The starting design was an 84-residue minibinder set against a bacterial ABC transporter domain-containing protein. All structures and binding effects described here came from computation rather than experiment.

Target: MLSITGLSKTYDNGVHALQDVDLSIGKGMFGLLGPNGAGKSSLMRTIATLQSADSGSITFDGIDVFKDPQALRQRLGYLPQDFGVYPRVSAYDLLDHMAVLKGIHNKAERKESVEGLLAHTNLYQHRSKAVSGFSGGMRQRFGIAQALLGDPDLLIVDEPTAGLDPEERNRFHNLLVSLGEQKVVILSTHIVEDVAELCPNMAVLAGGKILLEGNPIALTDKLQGQIWRKAMSQEEAQELEPQLPVISKRLFAGKTILHVIAEQAPQGFEASNANLEDVYFSTLLNHRNSQVA

Starting binder: MSEIEEFKEIEQRIIKEVLPKYVEESGKYLDFSGMTKEDLKEVFKEAFELVKEKYPELFEDEEEIRSYLAFIFQQLIFGNVELN

Computed backbone of the complex, before any changes:
Amino acid sequence: MLSITGLSKTYDNGVHALQDVDLSIGKGMFGLLGPNGAGKSSLMRTIATLQSADSGSITFDGIDVFKDPQALRQRLGYLPQDFGVYPRVSAYDLLDHMAVLKGIHNKAERKESVEGLLAHTNLYQHRSKAVSGFSGGMRQRFGIAQALLGDPDLLIVDEPTAGLDPEERNRFHNLLVSLGEQKVVILSTHIVEDVAELCPNMAVLAGGKILLEGNPIALTDKLQGQIWRKAMSQEEAQELEPQLPVISKRLFAGKTILHVIAEQAPQGFEASNANLEDVYFSTLLNHRNSQVA
Amino acid sequence: MSEIEEFKEIEQRIIKEVLPKYVEESGKYLDFSGMTKEDLKEVFKEAFELVKEKYPELFEDEEEIRSYLAFIFQQLIFGNVELN
């Protein structure tokens, strides 16, 4: 159980990166959604003991993260969005070295751990290849393998599917699902579909604040019957957008499609099934409207 | 000496020659809890210049050095690395 209470952080440039954040995260996949600059990285770095907080507390299974960061790090696996590797070193040799760095000095124990992690991530057949030459999908699976060294109970995964093709993304998703059975897994992403597919629990973070949390299916069900759409010209969309509670617009076949949230259809709009993207964007719209007041 | 052994040597050199100016030891481990954002920038800069000066033939370009150093600092901070 990861518990975050009243967590706040203001950077030297005056940015309120985190503002009174409260979260409780148990075993399973947890999705942290938010736009870039929302505070996702600040929150992940604070949990991972990479930065301090101005106030508040974080506990994991009774460990006070700020008072005993070393105890937390022994139970933490972290996959940053970008990570480095030794040039021209094989996956096996790099994981073996990382195991030594974590204090696994017995050769037989290391061999079992390294081979087990390579097998679990479907990289065993590539164990002799240099990690620097891996495809994007293979590199991300290697990142999980290194994050799992020492069998951590808390795993933080930051924007892991950026740049993956659909097949690689699916393989990575299957790996992540298997981890959630035994671990607290936090998936930090701006990709709504990843959260919808993987996470039984989620939160939306924007402006350093938790705006919404819950189960994606339940949150989506609350919006059914409230989402409306209309295809129109760009000029018509520009005229209508300030007058309607627009949650999204996109181009399709040369037309602009507006999605709005309302109890009844605006003139010319038709019903649209709600999805998690609608939850996300309506939450952001409500936040922006409250900031104006 | 194999390439991996040279990379391990650089790692040890950073631990012994660069980090002590910025990081304290706590038993078998380095203690990063007191490191400021500015300290981290200076540590990275100093490590980068050491590698660029002493080991230029191991790396194809500066981005490869930065990738290597990102690995080192990730392992030192998150890997719970034991000192010998």

The binder rested on its first and third helices. Its Phe7, Phe59, Tyr68 and Ile72 gathered around Tyr86 and Pro87 in a target loop, while its Glu3 and Glu64 formed salt bridges with that loop's Arg88. Further along, binder Ile77 and Phe78 covered target Leu50. This design was the first reference, and each variant was built from and compared with the reference of the moment.

The first variant combined Glu3Ile with Tyr68Phe and was predicted to bind more tightly. In the first helix, Ile3 gave up the salt bridge to target Arg88. In the third, Phe68 lay against target Tyr86 and Pro87 as the tyrosine had, suggesting that the ring mattered and the hydroxyl was dispensable. These contacts did not clearly explain the gain. Both changes entered the reference.

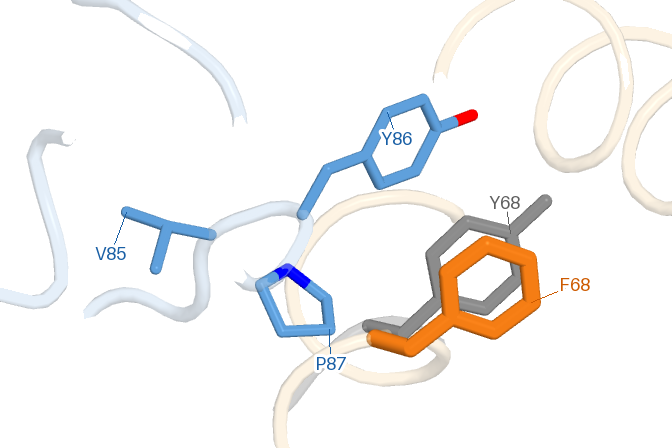
Tyr68Phe is shown with the old side chain in gray, the new one in orange, and target Val85, Tyr86 and Pro87 in blue. Throughout, dashed lines are the polar contacts of just the one model drawn; only those that persist from model to model count as bonds in the text.

Phe7Met, Phe59Tyr, Gln75Arg and Ile77Val together brought a large predicted loss, and the binder could not be placed reliably. Its Phe7 and Phe59 had both touched target Pro87, Gln75 had met target Met98 and Leu101, and Ile77 had covered target Leu50. Removing a ring or putting a charge beside these nonpolar residues may have been costly.

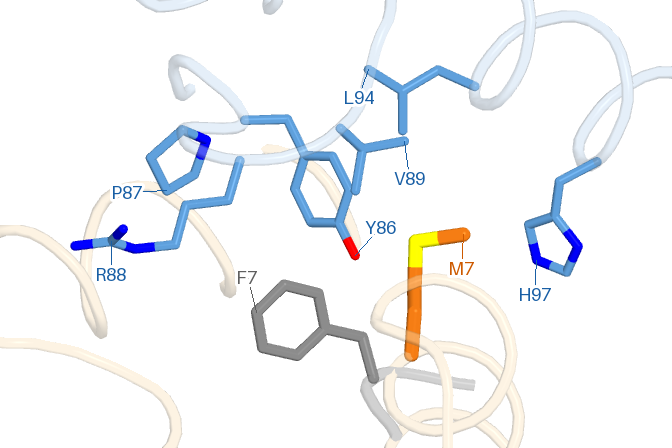
Phe7Met is shown near target Tyr86, Pro87 and Val89.

With Ile4Leu, Glu25Ile and Phe71Asn, the design was more likely to bind, by the model, and became the reference. Leu4 kept its neighbors, target Val89 and Asp93, and also reached Tyr86 and His97. Binder position 25, on a strand, stayed off the interface. In the third helix, Asn71 lost the ring's contacts with target Leu94, His97 and Met98, but hydrogen-bonded to Gln146 and the Gly84 backbone. An amide can satisfy polar groups that a phenyl ring cannot, which may have helped, though its share of the gain was not isolated.

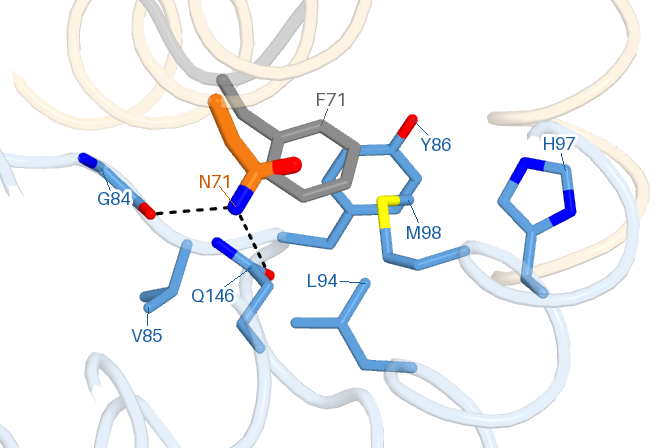
Phe71Asn is shown among target Gly84, Tyr86, Met98 and Gln146.

Lys37Ala with Phe59Tyr was predicted to bind more weakly. Ala37, in the second helix, removed a positive charge near target Arg45, which would ordinarily be welcome. However, the loop residue Tyr59 lost contact with target Pro87, and its neighbor Leu58 lost a backbone hydrogen bond to target Arg88. Disturbance of this binder loop seemed the likelier cause.

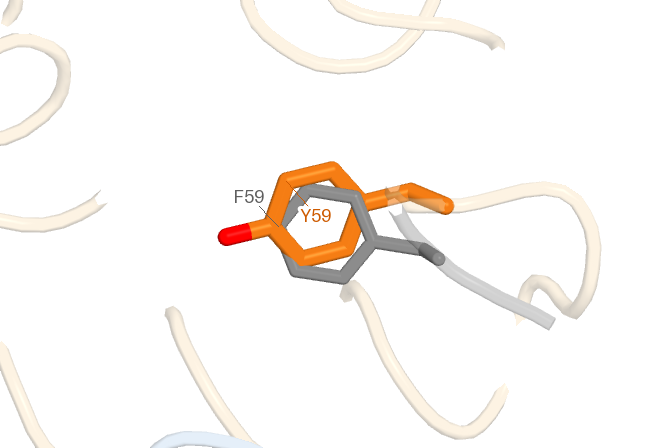
Phe59Tyr is shown with the old binder laid onto the new pose.

Arg13Asn and Lys37Glu left predicted binding about the same and were not kept. Binder position 13 had no lasting contact before or after. Glu37 ended the like-charge pairing with target Arg45 and only grazed Leu50 and Gln51, so that repulsion had probably cost little.

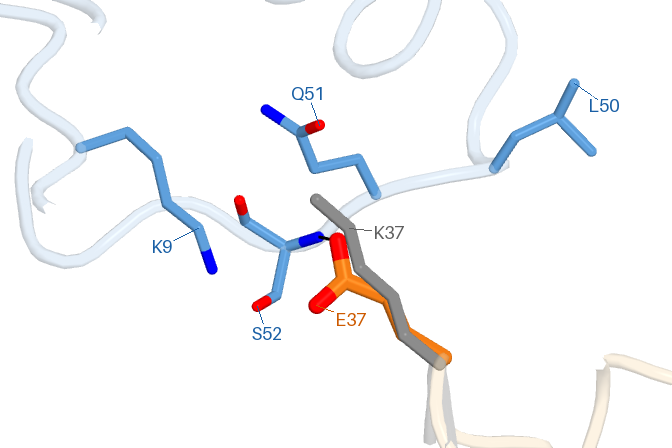
Lys37Glu is shown near target Leu50 and Gln51, with the old binder laid onto the new pose.

A variant carrying Phe7Asp, Asn71Phe, Ile72Leu and Gln75Val was far inferior by the score. The binder sat differently: Asp7 and Leu72 no longer held target Tyr86, while Phe71 and Val75 lay by target Leu50. Phe71 had been compatible with the original pose, so a stronger suspect was the carboxylate replacing a nonpolar ring at position 7.

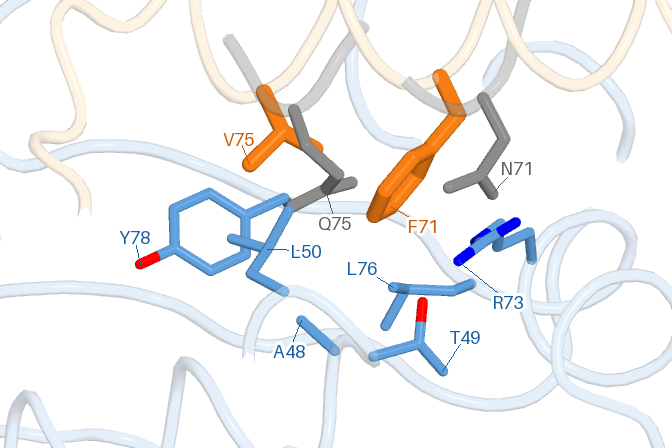
Asn71Phe and Gln75Val are shown near target Leu50 and Arg73, with the old binder laid onto the new pose.

Next came Leu58Ser, Glu64Asp, Phe68Trp and Glu82Tyr, for a large predicted loss. Ser58 preserved the backbone bond to target Arg88, but Asp64, one carbon shorter than glutamate, lost the salt bridge to it. The bulkier Trp68 still lay on target Tyr86 and Pro87, while Tyr82 lost a backbone bond to target Leu101. The missing polar links or the added bulk could have been responsible.

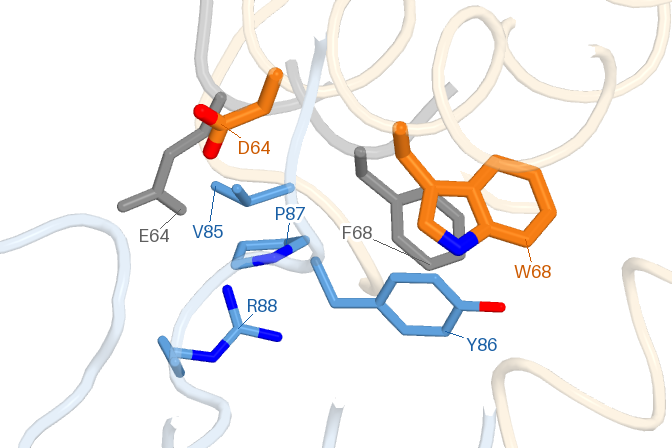
Phe68Trp and Glu64Asp are shown beside target Tyr86, Pro87 and Arg88.

Leu30Ser, Glu64Trp and Gly79Glu made the design much less likely to bind, by the model. The pose shifted, taking binder position 64 from target Pro87 and Arg88 over to target Gln70. Glu79 settled against target Tyr78 and Pro80, and binder position 30 remained marginal. Tryptophan cannot form a salt bridge, so the binder may have lost an anchor.

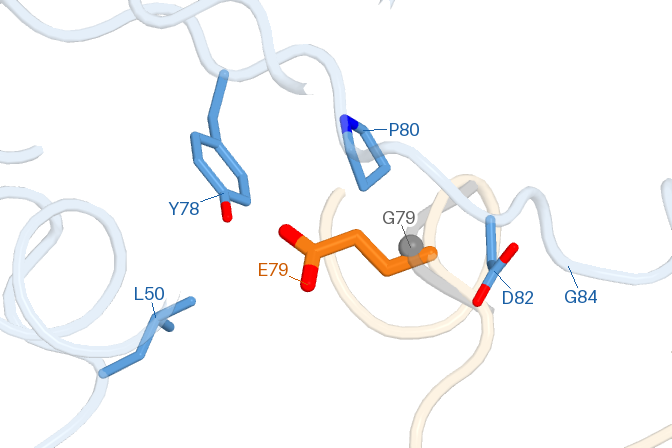
Gly79Glu is shown near target Tyr78 and Pro80, with the old binder laid onto the new pose.

Ala70Gln, Gln74His and Gly79Ser came out roughly level with the reference, which stayed in place. In the third helix, Gln70 only skimmed the target, but His74 added contact with target Tyr78 and hydrogen bonds to its backbone and to Gln146. Ser79 met target Leu101. Meanwhile binder Asn71 and Gln75 both let go of target Gln146, so the gains and losses may have cancelled.

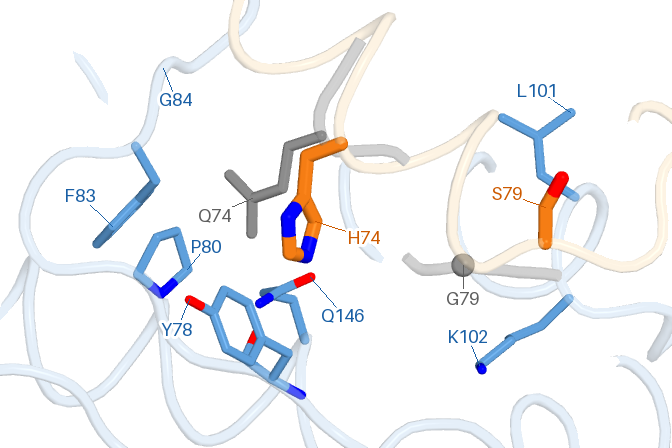
Gln74His and Gly79Ser are shown with target Tyr78, Pro80, Leu101 and Gln146.

Pairing Ile72Leu with Gly79Leu gave no clear predicted gain or loss, and neither was retained. Leu72 touched target Tyr86 more lightly than isoleucine had, and binder Phe68 slipped off target Pro87. In the loop after the third helix, Leu79 reached target Met98 and Lys102, perhaps compensating.

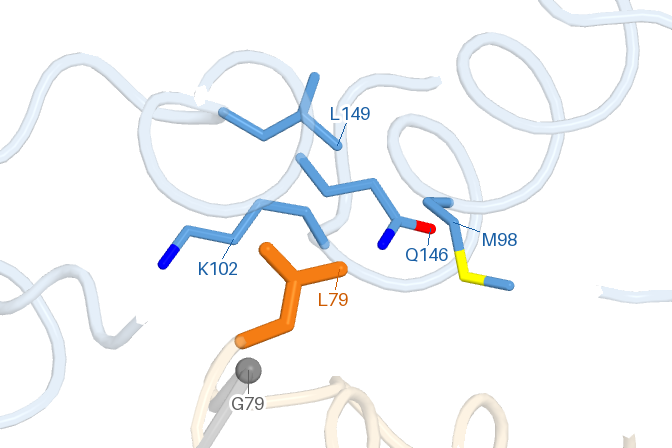
Gly79Leu is shown beside target Met98 and Lys102.

The variant with Leu30Arg and Phe68Trp was predicted to bind far more weakly. Arg30 found no lasting partner. Trp68 kept target Tyr86 but lost Pro87, and nearby the binder's Glu64 lost its salt bridge and Ser67 its hydrogen bonds to target Val85. Both variants containing Trp68 had fared badly, suggesting that the larger ring crowded this site, although it was never tested alone.

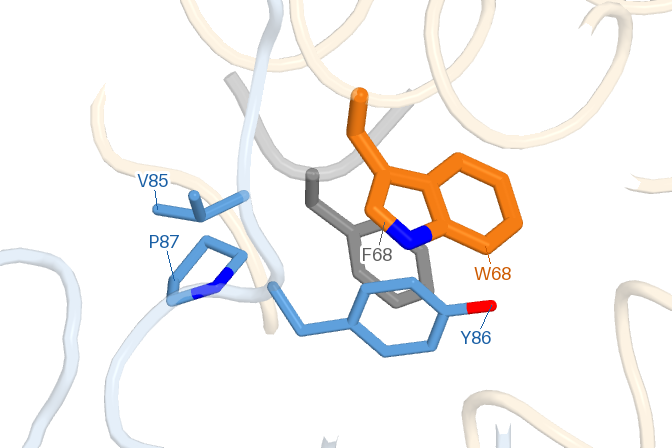
Phe68Trp is shown against target Val85, Tyr86 and Pro87.

Glu6Gln, Ala70Gln, Gln74His and Gln75Ala produced a predicted gain, and all were carried into the reference. Gln6 stayed clear of the target and Gln70 only brushed it. His74 again lay against target Tyr78 and Pro80 and bonded to the Tyr78 backbone. Ala75 kept contact with target Met98, and binder Asn71 gained a hydrogen bond to the backbone of target Tyr86. The changes at 70 and 74 had been neutral alongside Gly79Ser, so the difference lay in Ala75, Gln6 or the retained Gly79. Plausibly, a small, helix-favoring alanine let its neighbors settle better.

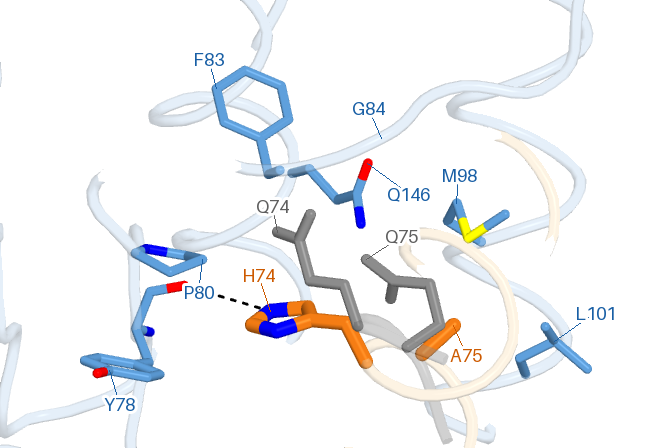
Gln74His and Gln75Ala are shown with target Tyr78, Pro80 and Met98.

Glu11Arg, Leu30Ala, Phe59His and Ile72Thr left the design far inferior by the score, with no dependable pose. Binder Glu11 had hydrogen-bonded to target Tyr86 and His97, and arginine could not have accepted hydrogen bonds in the same way. His59 and Thr72 also put polar groups where nonpolar side chains had met target Pro87 and Tyr86. Any of these could have contributed.

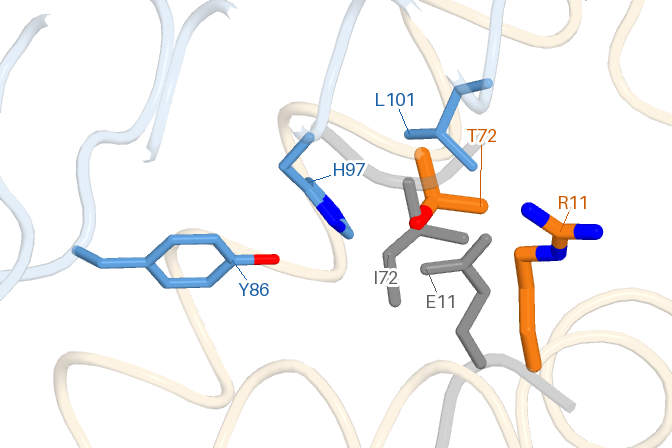
Glu11Arg and Ile72Thr are shown near target Tyr86, His97 and Leu101.

With Ile72Gln and Gly79Ser, the design was much less likely to bind, by the model, and its placement was uncertain. Binder Ile72 had leaned on target Tyr86, whereas Gly79 had made only glancing contact. Since Ser79 had been tolerated in an earlier variant, the polar glutamine at 72 was the more probable cause.

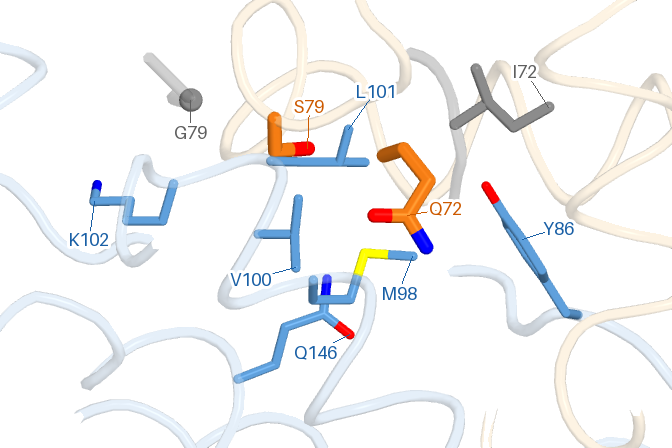
Gly79Ser and Ile72Gln are shown near target Tyr86, Leu101 and Lys102, with the variant laid onto the earlier design's pose.

The best design overall carried Glu3Ile, Ile4Leu, Glu6Gln, Glu25Ile, Tyr68Phe, Ala70Gln, Phe71Asn, Gln74His and Gln75Ala. It was far superior to the start by the score, and its interface was predicted with confidence.

Final binder: MSILEQFKEIEQRIIKEVLPKYVEISGKYLDFSGMTKEDLKEVFKEAFELVKEKYPELFEDEEEIRSFLQNIFHALIFGNVELN

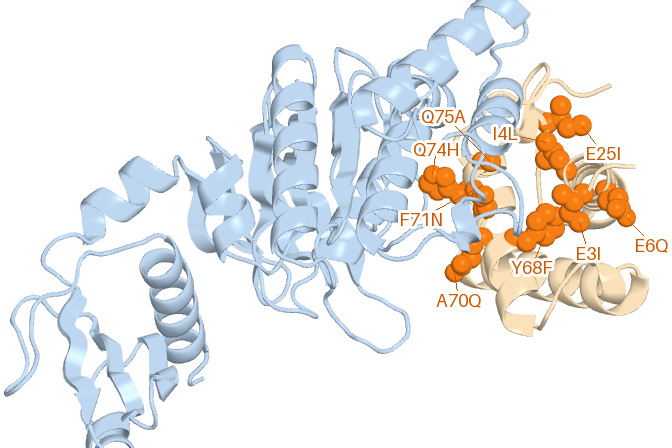
The whole final complex is shown with the target in pale blue, the binder in pale orange and the side chains that differ from the start as orange spheres.

Taken together, the predictions favored a close nonpolar fit around target Tyr86 and Pro87, supplied by binder Leu4, Phe7, Phe59, Phe68 and Ile72. Around it they favored well-placed polar groups: Glu11 for target Tyr86 and His97, Glu64 for target Arg88, and Ser67 and Asn71 for the target loop's backbone. Further along the third helix, the preferred combination set His74 against target Tyr78, a small Ala75 against target Met98, and nonpolar Ile77 and Phe78 over target Leu50. Because changes always came in groups, the warnings remained inferences. The predictions argued against tryptophan at binder position 68, polar side chains at 72, reversing the charge at 11, and replacing Phe7, Phe59 or Glu64.